The target was a bacterial Activator of Hsp90 ATPase homologue 1/2-like C-terminal domain-containing protein.

Target sequence: MTESERFEHRSEHRRELPTSPEQVWDAIATADGISAWMVPTQLDPQVGGEVSFDHGGFRSTGVVTAYTPHQCFAYDEPWPMTDEMRQWVADTAGHQVTDEELATISPIATEFLIESAAGGSCILRVVTSSFANGADWEHEYFSEMVAGWGTIPFGPGEQTPWLDNLARHLASESLTTVAGDDGTRDR

Starting minibinder: MTKEEKREINRKIFKEMMEEFRKEIERIEKLREEEGLSDGEFQTLVSEAYFKLREEYLKRVHSALN

Co-folded model of the target and the binder:
Amino acid sequence: MTESERFEHRSEHRRELPTSPEQVWDAIATADGISAWMVPTQLDPQVGGEVSFDHGGFRSTGVVTAYTPHQCFAYDEPWPMTDEMRQWVADTAGHQVTDEELATISPIATEFLIESAAGGSCILRVVTSSFANGADWEHEYFSEMVAGWGTIPFGPGEQTPWLDNLARHLASESLTTVAGDDGTRDR
Amino acid sequence: MTKEEKREINRKIFKEMMEEFRKEIERIEKLREEEGLSDGEFQTLVSEAYFKLREEYLKRVHSALN
């Protein structure tokens, strides 16, 4: 299917992390890892597998689209258009979102890309995108969703609590791993 | 009310929510020290606090714009 005249909503965040690609991968692309810094997560870790996130009041569900260990984890999710979000769009943009309209919009794609950097660190890129119609309400929704609504990282140029939490988690895991890797077995 | 005025009100309320979220993280960090929360327990509380603040944000925007 060719979507050459569709509008691309896109954001990207970049964060240098003082840990290895393997450590970053374990934190962002495993159910236990994601659950430790973001939200409780279930993951079938293969292309076509289901991923689901528990946001403390609703659950979002997506499908894994890339799973290349230590390099790329990606998934697609439907736009999370609850009754409250439809009301929010009506309030802010004066637009009533319809199911037929949503059927023309691609899922939201989230990609975690890990690149090695000097000194045993790495750069994490989080890219969020969706192809849609370019309507004003889509721009408002995508911008605010990316900035703070749970399943999508915040927009470009703003540091997010979630990426700060990831960095804090990785720093703590590095200290814990060095200090007592098999401490439970030594009791 | 114009679209631009609505956007400004929305952005203001969103900023206020994010400030309260940062305060909640600080409160939960103190709770972590006092009760010895695991990393998982800490992050679960942070996520739940965010969701509750997000629900409040949506209600405040609705009220302010209607």

Every structure and effect described here was predicted, and none was measured.

## Mutant 1

Changing the binder's Phe14 to Met, Gln43 to Gly and Glu55 to Gln made the modelled interaction far stronger. Phe14 had rested on target Gly148, whereas the flexible Met14 lay against target Trp149. Gly43 and Gln55 only grazed the surface, but binder Arg32 and Asp39 now reached target Ala36, and binder Ile25 met target Asn165. Losing bulk at 43 may have let that end settle closer. All three replacements were carried forward as the baseline.

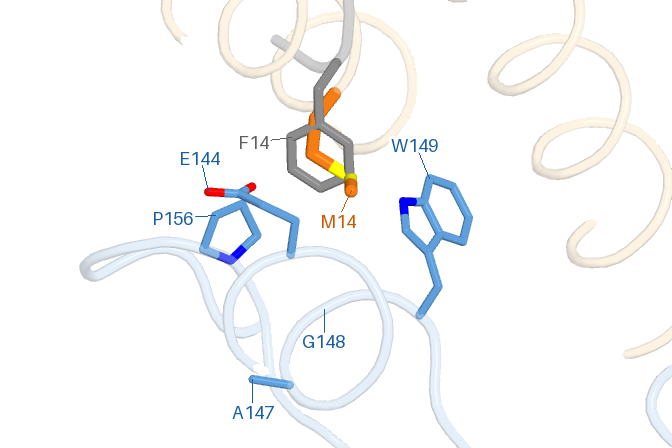
Phe14 to Met, with the old side chain gray, the new one orange, and target residues including Gly148 and Trp149 blue. Throughout, dashed lines are the polar contacts of just the one model drawn; a bond that most other predictions lack is treated as absent in the text.

## Mutant 2

Met18 to Phe, Arg32 to Lys and Leu58 to Gln ranked far worse than the baseline. Residue 18 left target Trp149 and Pro161 for Ala147 and Ile152, and Lys32 lost arginine's hydrogen bond to the target's Ala36 backbone. Residue 58 traded target Trp88 for Glu84. Giving up nonpolar contact with the tryptophans was a plausible cost.

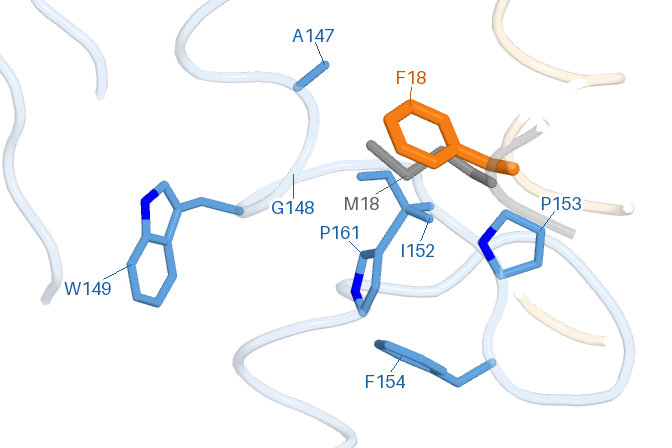
Met18 to Phe near target Ala147, Trp149, Ile152 and Pro161.

## Mutant 3

With Met14 to Phe and Tyr50 to Asp, the design was predicted to bind far worse and could not be placed reliably. Met14 had touched target Trp149, while Tyr50 had hydrogen-bonded to that residue's backbone and leaned on target His55 and Trp162. A short, charged aspartate probably suited those aromatic surroundings poorly.

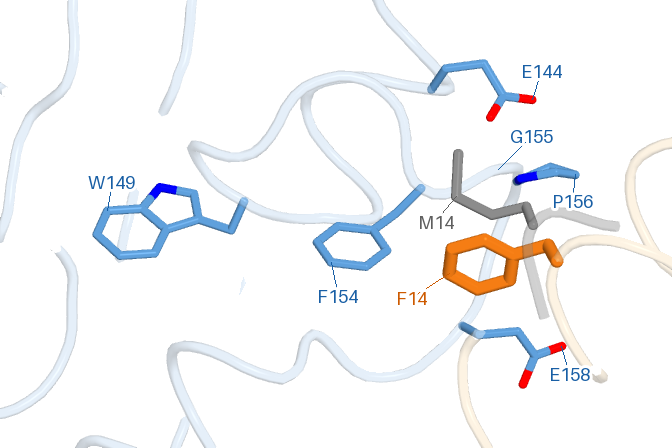
Met14 to Phe beside target Glu144, Trp149 and Pro156.

## Mutant 4

Ser47 to Asn, Phe51 to Thr and His62 to Tyr made binding far less likely, by the model. In the baseline, Ser47 met target Val39, Phe51 covered target Gly56 and Gly57, and His62 hydrogen-bonded to target Asp91. No dependable complex emerged to show which change mattered most.

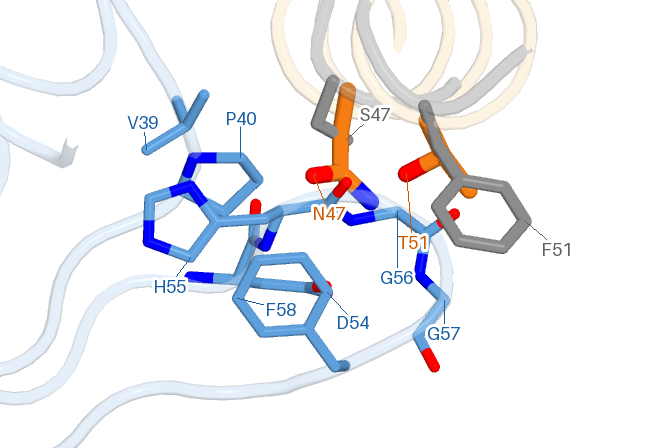
Ser47 to Asn and Phe51 to Thr, overlaid on the baseline pose near target Val39, Gly56 and Gly57.

## Mutant 5

The modelled interaction got weaker with Phe51 to Leu and Tyr57 to Leu. Leu51 still covered target Gly56 and Gly57. Tyr57, however, had hydrogen-bonded to target Trp88 and nestled among Trp88, Met145 and Trp149, while leucine merely brushed Met145. Losing that ring and hydroxyl seemed the likelier cause.

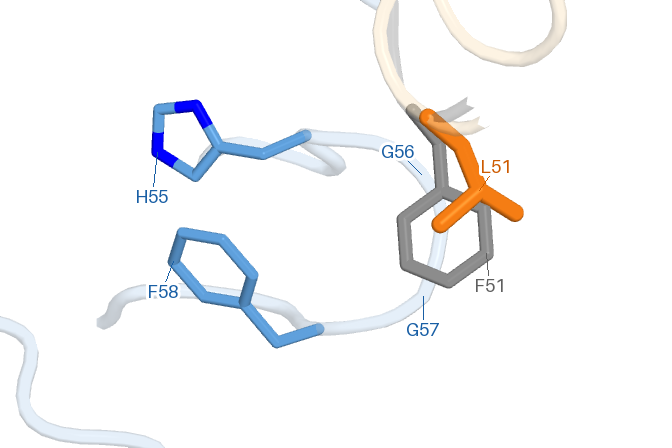
Phe51 to Leu beside the target loop from His55 to Phe58.

## Mutant 6

Gly43 to Ser, Ser47 to Ile and Asn66 to Gln ranked worse. Ser43 gained a hydrogen bond to the target's Ser35 backbone, and Ile47 reached target His55 as well as Val39. Meanwhile, the hydrogen bonds from binder residues 66 and 32 to target Asp91 and Ala36, respectively, disappeared. Those losses may have outweighed the gains.

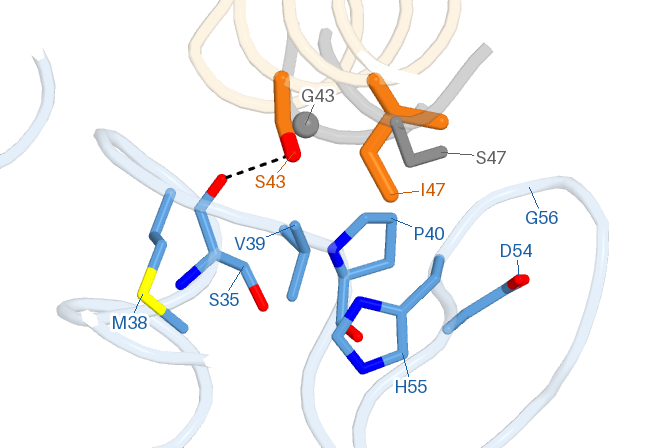
Ser47 to Ile and Gly43 to Ser near target Ser35, Val39 and His55.

## Mutant 7

Far worse binding was predicted for Phe21 to Leu, Phe42 to Ile and Val61 to Arg, and the pose was uncertain. Phe21 had lain against target Trp162, Phe42 against target Ala36 and Trp37, and Val61 against target Trp88. Each replacement thus shrank or charged a tryptophan's partner, which probably eroded hydrophobic packing.

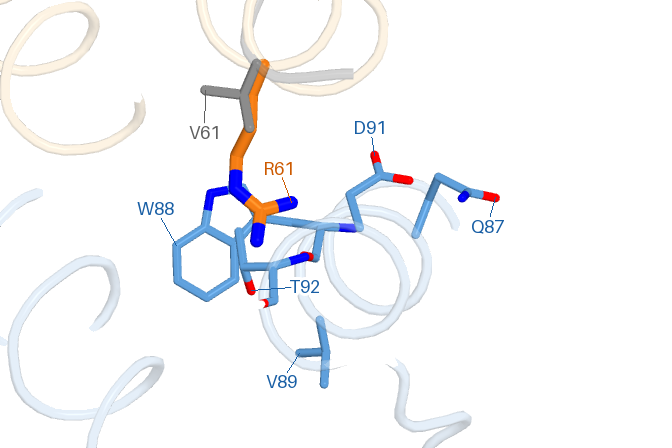
Val61 to Arg, superimposed on the baseline pose near target Trp88 and Asp91.

## Mutant 8

Pairing Tyr50 to Met with His62 to Asn left the design far less likely to bind, by the model. No trustworthy pose was found. Methionine lacked the ring and hydroxyl that tyrosine had offered target Trp162 and Trp149, and asparagine may have been too short to reproduce histidine's contacts with target Gln87 and Asp91.

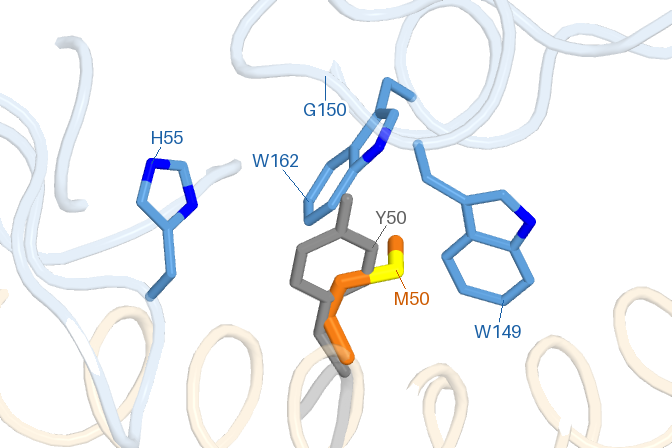
Tyr50 to Met, laid onto the baseline pose near target His55, Trp149 and Trp162.

## Mutant 9

Arg7 to Tyr with Met14 to Ile ranked far worse, without a convincing placement. Neutral tyrosine could not replace arginine's salt bridge to target Glu140. Isoleucine, branched close to the backbone, might also have fitted target Trp149 less easily than methionine had.

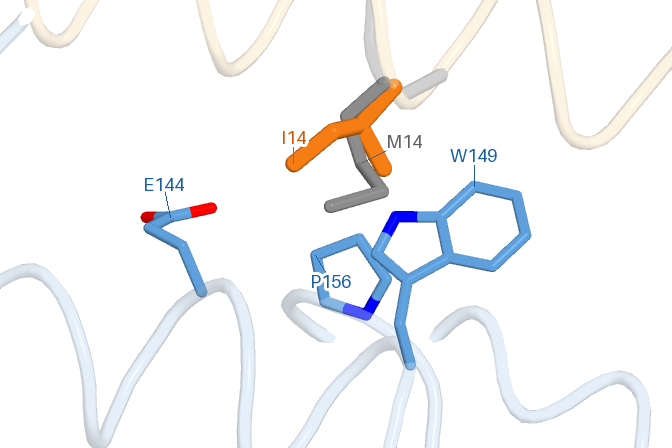
Met14 to Ile, overlaid on the baseline pose near target Glu144, Trp149 and Pro156.

## Mutant 10

The combination of Met14 to Phe, Phe51 to Val and Asn66 to His was predicted to bind worse. Phe14 kept contact with target Trp149 and added Pro156, and His66 preserved the hydrogen bond to target Asp91. The smaller Val51 touched target Gly56 but no longer Gly57. These modest differences did not clearly explain the decline.

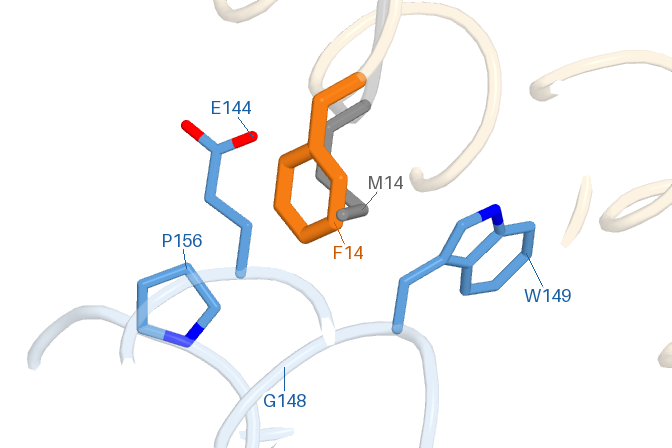
Met14 to Phe next to target Gly148, Trp149 and Pro156.

## Mutant 11

After Leu53 to Phe and Leu58 to Asn, the modelled interaction became far weaker and its geometry unreliable. Leu53 had only skimmed target Trp149, whereas Leu58 had sat against target Trp88. A small polar amide was probably a poor partner for that indole, though added bulk at 53 could have contributed.

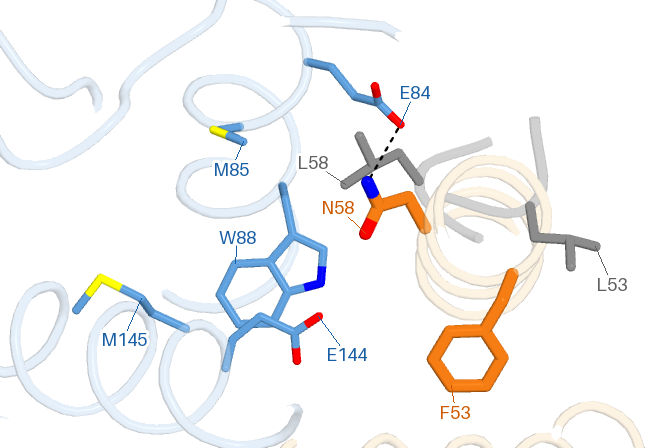
Leu58 to Asn and Leu53 to Phe with target Met85, Trp88 and Met145.

## Mutant 12

Lys52 to Ala and Arg54 to Phe ranked better. Residue 52 had no lasting target contact in either form. Arg54 had lain against target Phe58, Met85 and Trp149; phenylalanine sat among Met85, Met145 and Trp149, a greasy patch that plausibly preferred a neutral ring to a charge.

The pose also shifted: binder Ile25 moved from target Asn165 to Pro161, and binder Arg32 switched its hydrogen bond from target Ala36 to Asn165, coming near the like-charged Arg168. This mutant became the baseline.

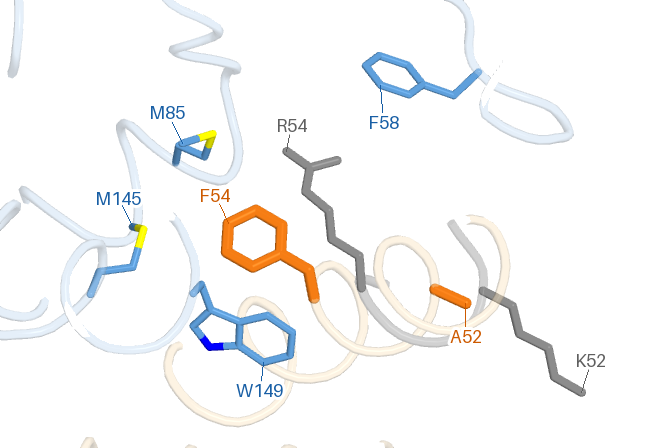
Arg54 to Phe and Lys52 to Ala with target Phe58, Met85, Met145 and Trp149.

## Mutant 13

Tyr50 to His and Gln55 to Leu left predicted binding about level with the new baseline, and were not kept. His50 retained the hydrogen bond to the target's Trp149 backbone and the packing against Trp149 and Trp162, suggesting that another hydrogen-bonding ring could serve. Leu55 gave up only a glancing contact with target Glu84.

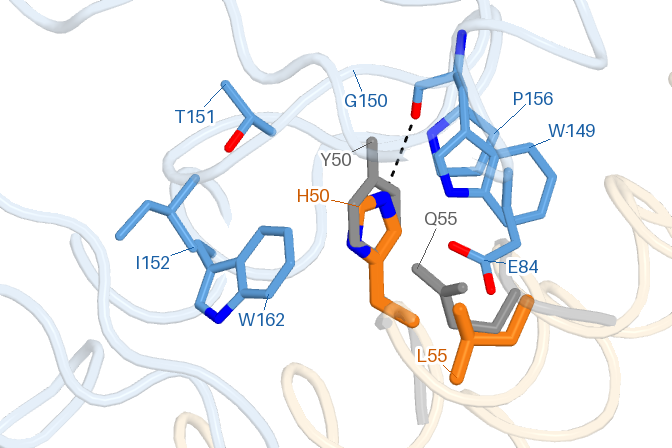
Tyr50 to His and Gln55 to Leu with target Glu84, Trp149 and Trp162.

## Mutant 14

A design carrying Asp39 to Met, Glu48 to Ala and Phe51 to Tyr was less likely to bind, by the model. Met39 stayed against target Trp37 but lost aspartate's salt bridge to target Arg168 and hydrogen bond to His169, so charge pairing may have mattered there. Ala48 also let go of target Gly56, and Tyr51 of target His55.

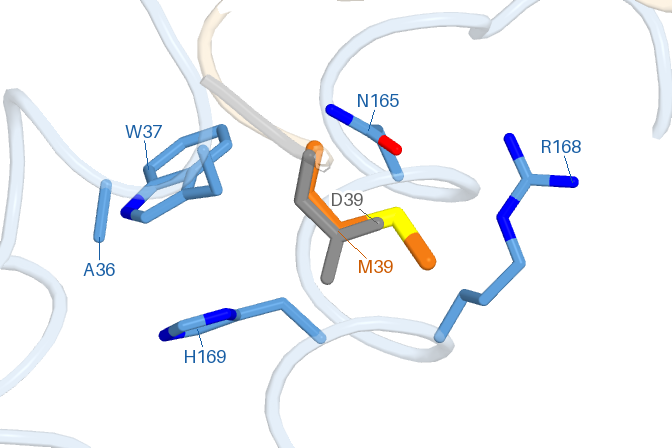
Asp39 to Met among target Trp37, Asn165, Arg168 and His169.

## Mutant 15

Arg11 to Lys, Met14 to Phe and Phe51 to Val ranked about the same, so the baseline stood. Lys11 lost the salt bridge to target Glu144, residue 14 moved from target Met145, Gly148 and Trp149 to Glu144, and Val51 kept target His55 but not Phe58. New contacts from binder Asn10 to target Thr92 and Glu144 perhaps compensated.

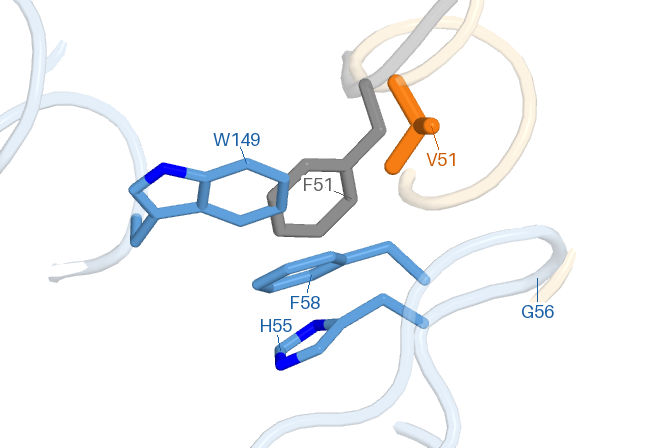
Phe51 to Val near target His55, Gly56 and Phe58.

## Mutant 16

Arg7 to Tyr and Leu58 to Glu made the modelled interaction far weaker, leaving no credible pose. Arg7 had formed a salt bridge with target Glu140, and Leu58 had rested on target Glu84 and Trp88. Removing a positive charge beside one acid while adding a negative charge beside another was probably unfavorable.

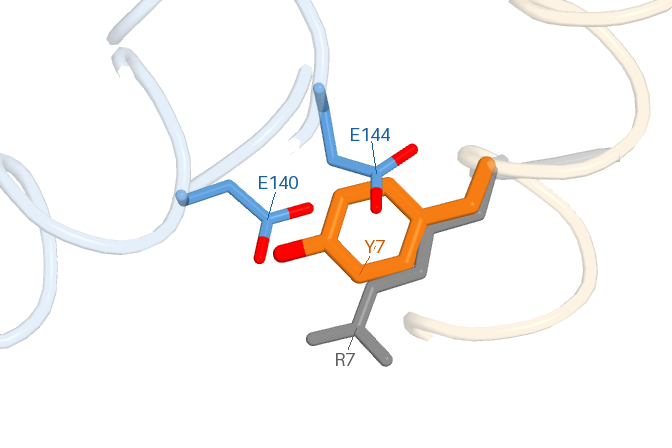
Arg7 to Tyr, superimposed on the baseline pose beside target Glu140 and Glu144.

## Mutant 17

Predicted binding was essentially unchanged by Met14 to Phe and Gly43 to Met, and neither was adopted. Phe14 again left the target's Trp149 patch for Glu144. Met43 settled against target Met38 and Trp162, which glycine had scarcely reached, but binder Thr44 lost its backbone hydrogen bond with target Met38. Gains and losses may have cancelled.

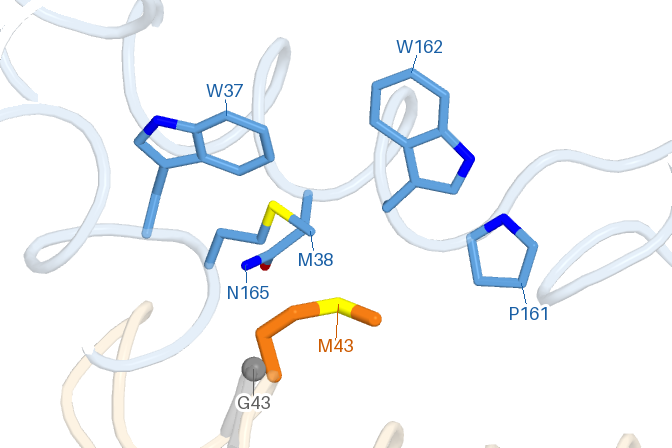
Gly43 to Met near target Trp37, Met38 and Trp162.

## Mutant 18

Lys3 to Asn with Ser47 to Trp was predicted to bind worse. Asn3 lost only a marginal contact with target Glu140. Ser47 had touched target His55, whereas tryptophan lay against target Val39 and Trp162. Its bulk may have been awkward there, though the contacts alone did not establish that.

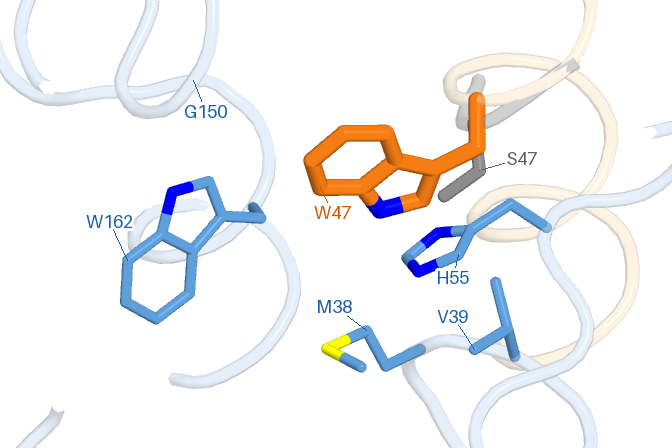
Ser47 to Trp among target Val39, His55 and Trp162.

## What the predictions favored

Mutant 12 was the best design and ranked far better than the start. It carried Phe14 to Met, Gln43 to Gly, Lys52 to Ala, Arg54 to Phe and Glu55 to Gln.

Final sequence: MTKEEKREINRKIMKEMMEEFRKEIERIEKLREEEGLSDGEFGTLVSEAYFALFQEYLKRVHSALN

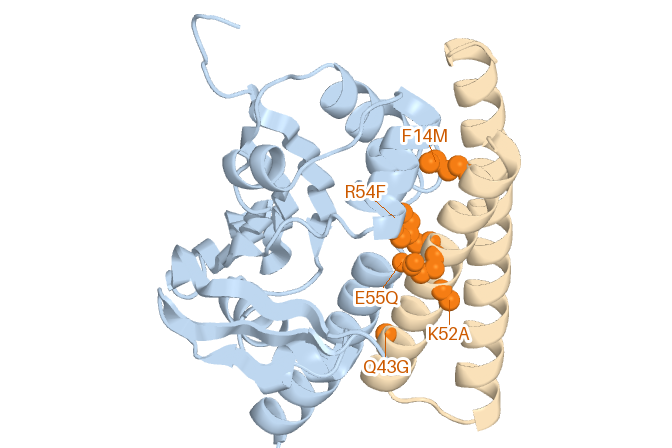
The final complex, with the target pale blue, the binder pale orange and side chains that differ from the start as orange spheres.

Replacements always came in groups, so preferences at single positions remained inferences. The predictions chiefly favored hydrophobic cover for the target's tryptophans: binder Phe54 and Tyr57 around target Met145 and Trp149, binder Leu58 and Val61 on target Trp88, and binder Phe21 on target Trp162. Binder position 50 suited a ring able to donate a hydrogen bond, either Tyr or His.

Around that core, they favored complementary polar groups: binder Arg7 opposite target Glu140, binder Asp39 by target Arg168 and His169, and binder His62 by target Asp91. Binder positions 14, 43 and 51 depended more on context, tolerating Phe, Met and Val, respectively, in some combinations.

The binder changes to avoid, by these predictions, were polar or acidic residues at 58, Asp or Met at 50, larger side chains in place of Ser47, and loss of the Tyr57 ring or of those polar partners.